Researcher: A phenylalanine on a target helix, next to a methionine, stands out at this site. The target is a C-type lectin domain-containing protein from Strongyloidea, and the binder has 77 residues.

Target: MGLIHYIITLIVASTALDSNCGRCPCSWKYFEVTDACYKRFERPRSFDDAESRCRVFGGHLTSIHSFMENDFIGKIAENGTFTNKTDRLTWIGLKRKQKSDQWTWTDGSPYGYNKWAGHPENKTQEKCAQMVSTFTKKHEIVFKGLWHDANCKSNATYFICKKKA

Starting binder: QERSQEYYENQAQEKLEKLLKKKYPKLPGKIILKILQKAKAKGLLKLGKEELNENHPAFKKVMAFIEEEIKKYEASQ

Predicted complex (target, then binder):
Amino acid sequence: MGLIHYIITLIVASTALDSNCGRCPCSWKYFEVTDACYKRFERPRSFDDAESRCRVFGGHLTSIHSFMENDFIGKIAENGTFTNKTDRLTWIGLKRKQKSDQWTWTDGSPYGYNKWAGHPENKTQEKCAQMVSTFTKKHEIVFKGLWHDANCKSNATYFICKKKA
Amino acid sequence: QERSQEYYENQAQEKLEKLLKKKYPKLPGKIILKILQKAKAKGLLKLGKEELNENHPAFKKVMAFIEEEIKKYEASQ
């Protein structure tokens, strides 16, 4: 078995393990409106650990700039289904540093659009944003995709990475 | 009131995104967002602390702007 045969075998094995489905890797979801790829991870992590994981994949924790994007991300956070009473907490890439009144996206995009469930308060503490989803409201599941501020060092069960397609 | 002007602008953007998706189902979503970005830059989504609805004085203004931008886009296709 010659060297060239080994090299070809390694190249084929590598490409067989890493495939695209259109503009995104197959395990990532494409959104035409943003021309970006999104993936949810189920791994309890702090905000900074989750951001570091997204960077390994060439992205960041997701930014959100419109209702259409928020709705799309919310469906990924819910895996396309409604949940019962249990909230699902998912890191998104929004952070406010200690003693700052400015929220910033980890991908550097400008902050403007938001879907806060309530007014974030206590501007003296470092805070990070989680998307919370649904609750049951008398025989009807209400999907909200609302944002909640949280301690950046707490764990969220999920996080969503975003990268350019 | 706890709601800011930013809150009402975001609500107006959301209502317009939903309306335009329904009224113009063949219009690409990224074009909708570009048009709304232009409308926001012109101050057309600044409603003070009021919700946007069909009765709001600014509604006709912002829709006229949006419809003109849609016509420009369609003519360029």

Modeller: That is the target's Phe67, beside Met68. The binder's first helix lies against both and reaches the loop bearing Tyr113 and Lys115, while its second helix meets Val33 and Met68. Every structure and binding outcome here comes from computation, not experiment.

Researcher: The first trial gives the binder arginine in place of Glu6 and lysine in place of Glu14. Glu6 grazes the target's Tyr111, Gly112 and Asn114; Glu14 rests on Phe67 and forms a salt bridge with Lys115. How well does this version bind?

Modeller: Far less well than the start, by prediction, with no reliable pose. Lys14 would face Lys115 with a like charge, a plausible cause, though Arg6 may contribute.

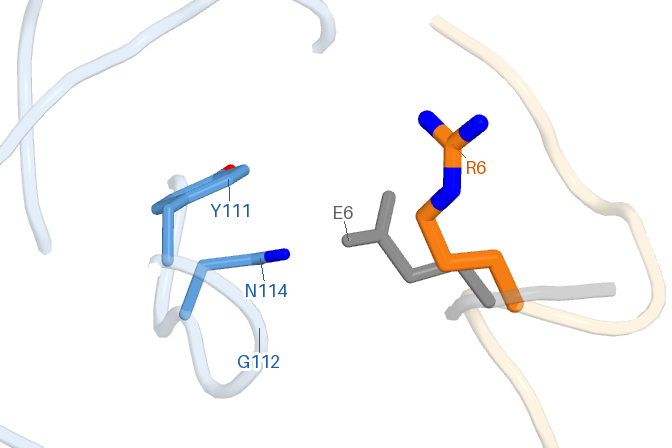
Arginine in place of Glu6, overlaid on the earlier pose near Tyr111, Gly112 and Asn114, with the old side chain gray, the new orange and target residues blue. These views use one predicted model apiece and draw its polar contacts as dashes; only those that persist from model to model count as bonds in the text.

Researcher: Take aspartate in place of Glu2, glutamate in place of Asn10, lysine in place of Glu14 and aspartate in place of Glu17. Glu2 brushes the target's His119, Asn10 lies on Tyr113, and Glu14 pairs with Lys115. Glu17 sits against Ser66, Phe67 and Met68, hydrogen bonding to the backbone of the latter two. Would binding strengthen?

Modeller: No, it is predicted to weaken greatly, and the binder's placement is uncertain. The charge reversal recurs, and Asp17 may fall short of the backbone, but neither is isolated.

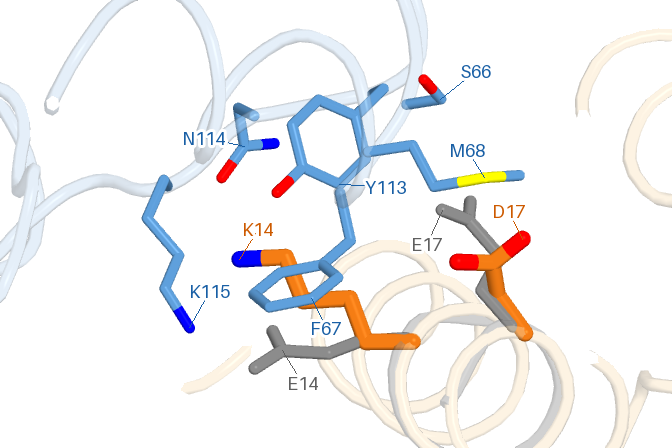
Aspartate in place of Glu17 and lysine in place of Glu14, overlaid on the earlier pose near Phe67, Met68 and Lys115.

Researcher: Should I prioritize phenylalanine in place of Lys15 with methionine in place of Leu33? Lys15 has no lasting target contact; Leu33, on the second helix, touches Val33, Ser66 and Met68.

Modeller: Yes, predicted binding rises, and this becomes the current lead. The binder's Met33 keeps Ser66 and Met68 but leaves the target's Val33, while Phe15 stays off the interface. Flexible methionine may fit more comfortably, but the contacts don't explain the gain.

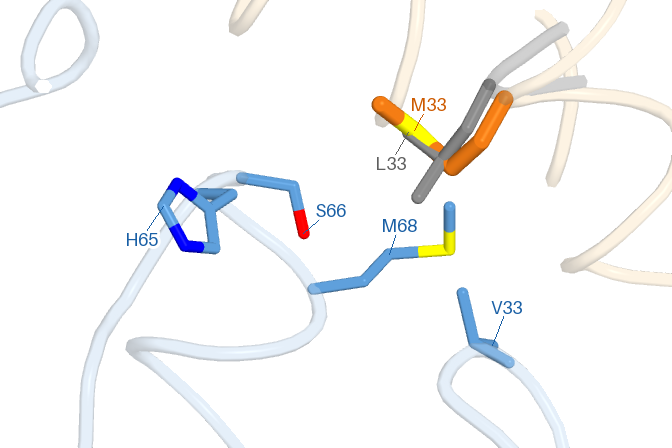
Methionine in place of Leu33, beside the target's Val33, Ser66 and Met68.

Researcher: In this lead, Glu6 hydrogen bonds to the target's Asn114, and Gly29 skims Val33 and Met68. How does it bind with asparagine in place of Glu6 and glutamine in place of Gly29?

Modeller: Probably much less well, the prediction says. Asn6 touches Gly112 and bonds to its backbone, and Gln29 meets Met68. However, the binder's Gln13 loses its hydrogen bond to the His65 backbone, and Lys21 loses Met68. A side chain at position 29 may nudge the binder out of position.

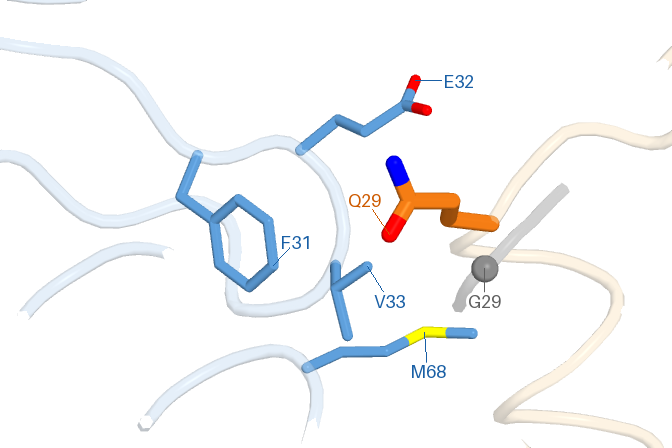
Glutamine in place of Gly29, near the target's Val33 and Met68.

Researcher: Suppose the binder carries phenylalanine in place of Gln1, aspartate in place of Glu6, asparagine in place of Glu17 and glutamate in place of Lys30. Gln1 has no stable contact, Glu6 bonds to Asn114, Glu17 holds the Phe67 and Met68 backbone, and Lys30 leans on Val33. Would it bind more strongly?

Modeller: No, predicted binding falls steeply, without a dependable pose. Asn17 is shorter than glutamate and uncharged, so those backbone bonds may suffer, though the other mutations could also matter.

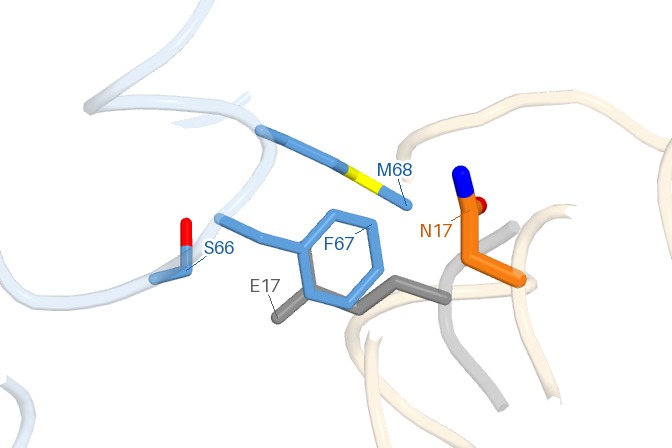
Asparagine in place of Glu17, near Ser66, Phe67 and Met68.

Researcher: Is it worth prioritizing leucine in place of Gln1, glutamine in place of Glu6, isoleucine in place of Glu17 and tryptophan in place of Lys18? The first three start with the contacts just described, and Lys18 lies against the target's Phe67.

Modeller: No, expected binding drops sharply, and no convincing pose emerges. Isoleucine's side chain cannot hydrogen bond, and tryptophan might crowd Phe67. I can't separate these effects.

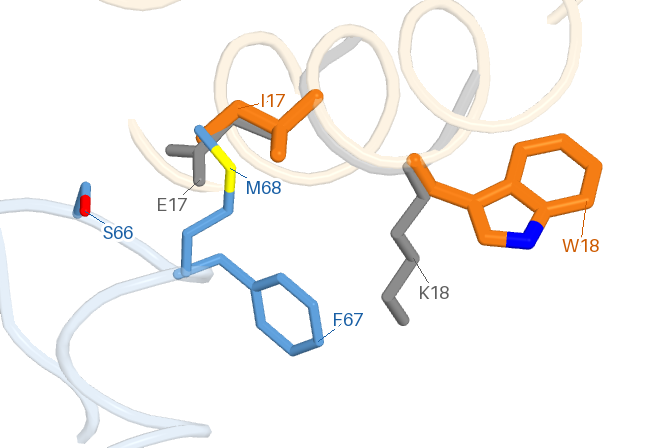
Tryptophan in place of Lys18 and isoleucine in place of Glu17, overlaid on the earlier pose near Ser66, Phe67 and Met68.

Researcher: How does it bind with methionine in place of Glu6, the partner of Asn114, and isoleucine in place of Lys30, which touches Val33?

Modeller: Less well than the current lead, as modelled. Ile30 still touches Val33, while Met6 settles against Tyr111 and Gly112 without the hydrogen bond. That packing may be a poor exchange for a polar contact, though both mutations remove a charge.

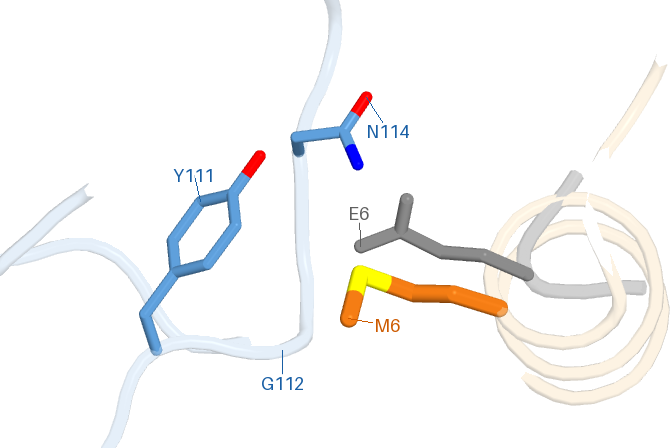
Methionine in place of Glu6, near Tyr111, Gly112 and Asn114.

Researcher: Would arginine in place of Gln1, which sits free of the target, and glutamate in place of Lys18, which flanks Phe67, strengthen binding?

Modeller: No, the prediction is far weaker, with the pose unresolved. Lysine's long hydrocarbon stem can cover an aromatic ring. Glutamate offers less of that and adds negative charge near the binder's Glu14 and Glu17. Still, Arg1 isn't ruled out.

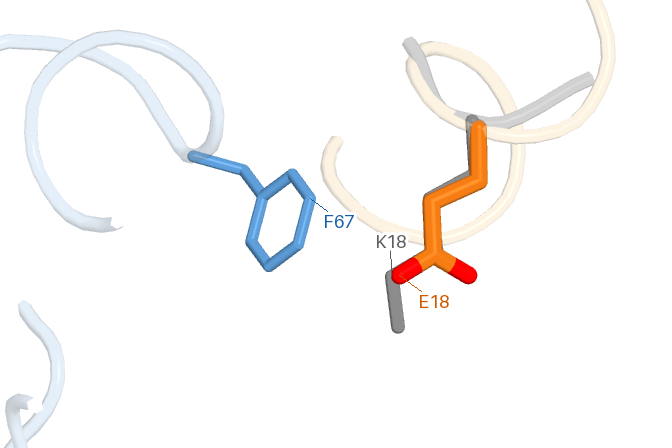
Glutamate in place of Lys18, beside Phe67.

Researcher: Should I favor threonine in place of Asn10, methionine in place of Lys21, phenylalanine in place of Leu52 and alanine in place of Ser76? Asn10 now only grazes the target's Gly112, Tyr113 and Asn114, Lys21 touches Met68, and the other two lie off the interface.

Modeller: Yes, computed binding improves, making this the current lead. Thr10 rests on Tyr113, and Met21 covers both Phe67 and Met68. Phe52 and Ala76 make no lasting contact. Better nonpolar packing is a likely reason, but the four share the credit.

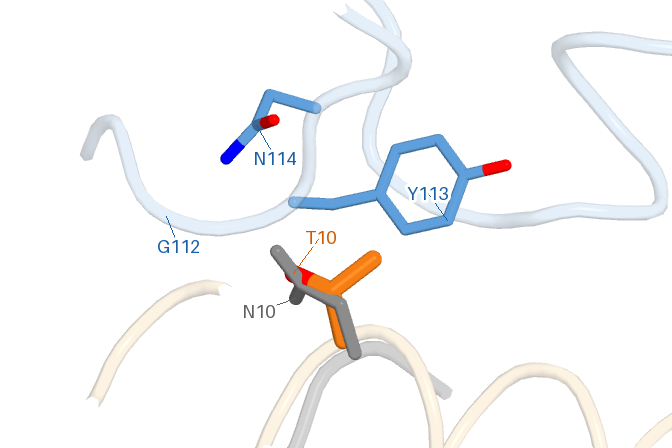
Threonine in place of Asn10, near Gly112, Tyr113 and Asn114.

Researcher: Glu6 now just brushes Asn114, while Glu14 still meets Phe67 and Lys115. What is binding like with glutamine in place of Glu6 and tryptophan in place of Glu14?

Modeller: Much poorer in the prediction, which offers no trustworthy pose. Tryptophan cannot form the salt bridge and may be too bulky here. As with lysine, position 14 loses its acid, though position 6 changes too.

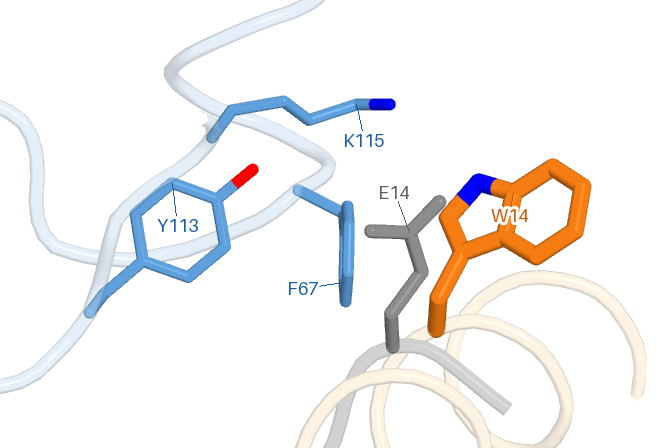
Tryptophan in place of Glu14, near Phe67, Tyr113 and Lys115.

Researcher: Consider asparagine in place of Thr10, arginine in place of Gln13, isoleucine in place of Met21 and aspartate in place of Gly29. Thr10 touches the target's Tyr113, Gln13 bonds to the His65 backbone, Met21 covers Phe67 and Met68, and Gly29 skims Val33 and Met68. Does binding get stronger?

Modeller: No, it is expected to weaken severely, and the pose is undetermined. Arginine may not reproduce glutamine's backbone bond, and position 29 again gains a side chain near nonpolar residues. Any of the four could contribute.

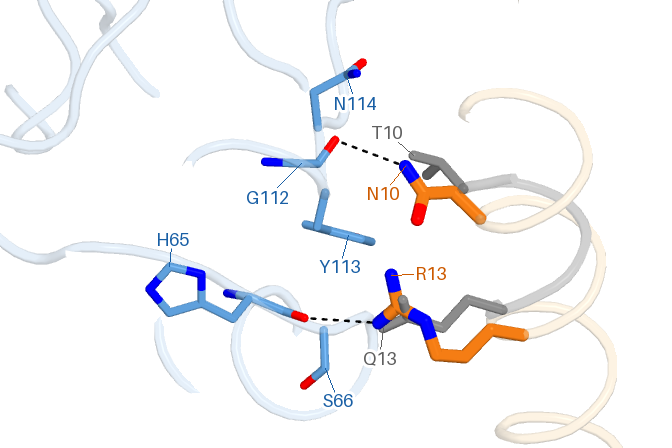
Asparagine in place of Thr10 and arginine in place of Gln13, near His65, Tyr113 and Asn114.

Researcher: Does leucine in place of Arg3, with asparagine in place of Thr10, deserve priority? Arg3 lightly touches the target's His119, and Thr10 rests on Tyr113.

Modeller: No, predicted binding falls. Leu3 loses that light contact, while Asn10 still meets Tyr113. Threonine's methyl group may suit the ring better, but the contacts don't settle which mutation matters.

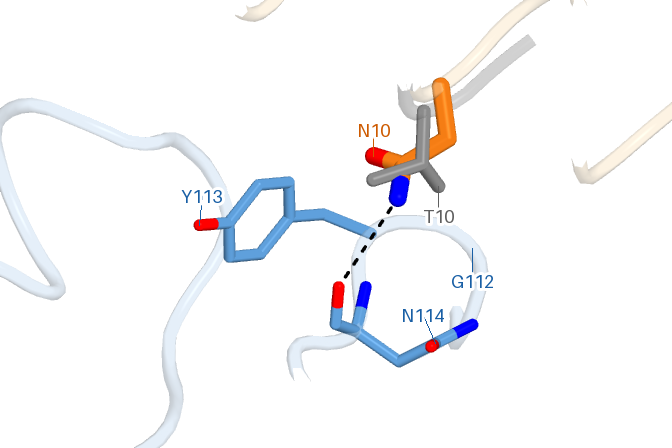
Asparagine in place of Thr10, near Gly112, Tyr113 and Asn114.

Researcher: How well does it bind with only aspartate in place of Glu14, the residue against Phe67 and paired with Lys115?

Modeller: Better, according to the prediction, so this becomes the current lead. Asp14 keeps both contacts and adds packing and a hydrogen bond with Tyr113. The binder's Thr10 also gains a bond to the Asn114 backbone. The shorter acid seems to let this loop fit more snugly while preserving the charge pair.

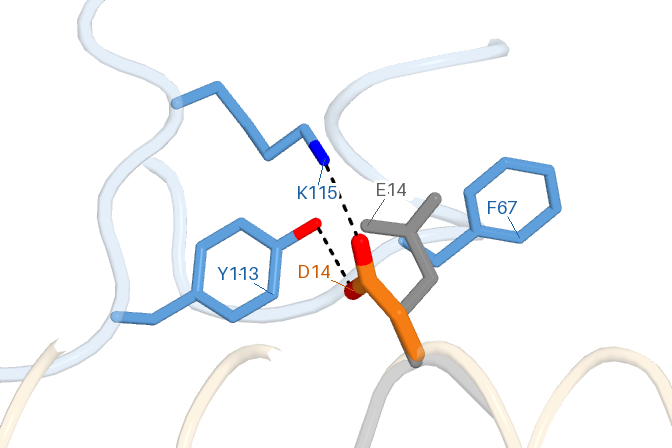
Aspartate in place of Glu14, with Phe67, Tyr113 and Lys115.

Researcher: Would leucine in place of Glu17 strengthen binding? Glu17 still lies against Ser66, Phe67 and Met68 and bonds to the backbone of the latter two.

Modeller: No, this mutation alone greatly weakens predicted binding and leaves no credible pose. Despite the greasy neighbors, the target's backbone here probably needs a hydrogen bond acceptor with glutamate's reach. That also fits the results with aspartate, asparagine and isoleucine.

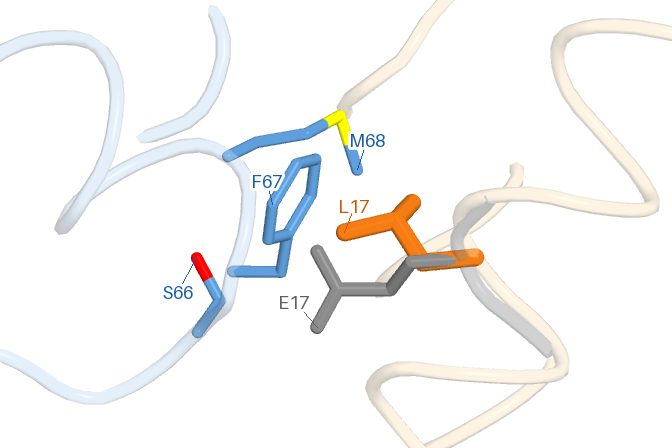
Leucine in place of Glu17, overlaid on the earlier pose near Ser66, Phe67 and Met68.

Researcher: Should I prioritize proline in place of Met21, which covers the target's Phe67 and Met68?

Modeller: No, modelled binding falls a long way. Pro21 leaves Phe67 and scarcely reaches Met68, and Thr10 loses its bond to Asn114. Proline is short and disrupts helices, so it probably both removes packing and shifts the first helix.

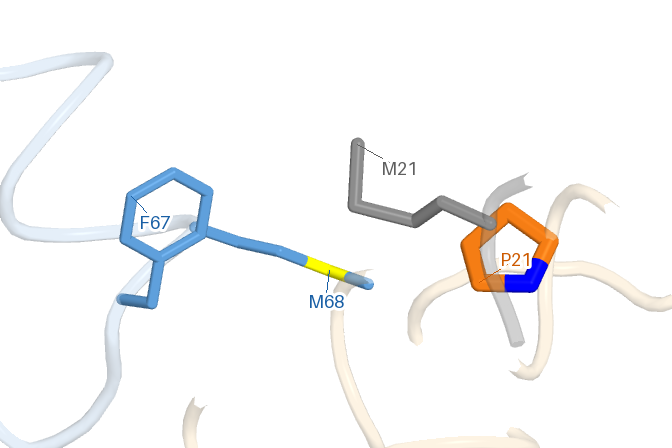
Proline in place of Met21, near Phe67 and Met68.

Researcher: Which design comes out best overall?

Modeller: The one carrying Thr10, Asp14, Phe15, Met21, Met33, Phe52 and Ala76. It is predicted to bind far better than the start, with a confidently modelled interface.

Final binder: QERSQEYYETQAQDFLEKLLMKKYPKLPGKIIMKILQKAKAKGLLKLGKEEFNENHPAFKKVMAFIEEEIKKYEAAQ

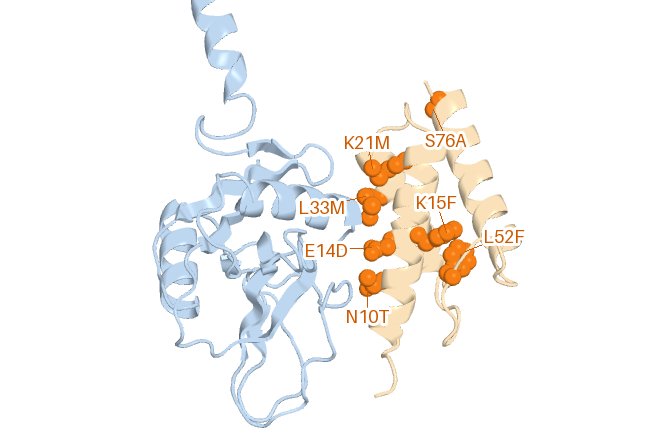
The final complex, with the target pale blue, the binder pale orange and side chains that differ from the start as orange spheres.

Researcher: So what does this target want from a binder?

Modeller: The predictions favor precise polar contacts surrounded by nonpolar packing. Single mutations give the clearest evidence: glutamate at binder position 17 for the Phe67 and Met68 backbone, aspartate at 14 for Tyr113 and Lys115, and a long, helix-friendly side chain such as methionine at 21 over Phe67 and Met68.

With less certainty, they favor the binder's Thr10 on Tyr113, Gln13 at the His65 backbone, Lys18 along Phe67 and Glu6 near Gly112. On the second helix, Ile32 and Met33 cover the target's Met68, and Lys30 meets Val33.

They argue against shortening Glu17 or making it nonpolar, and against proline at 21. From combined mutations only, they also discourage positive charge or bulk at 14, an acid at 18, and replacing Gly29.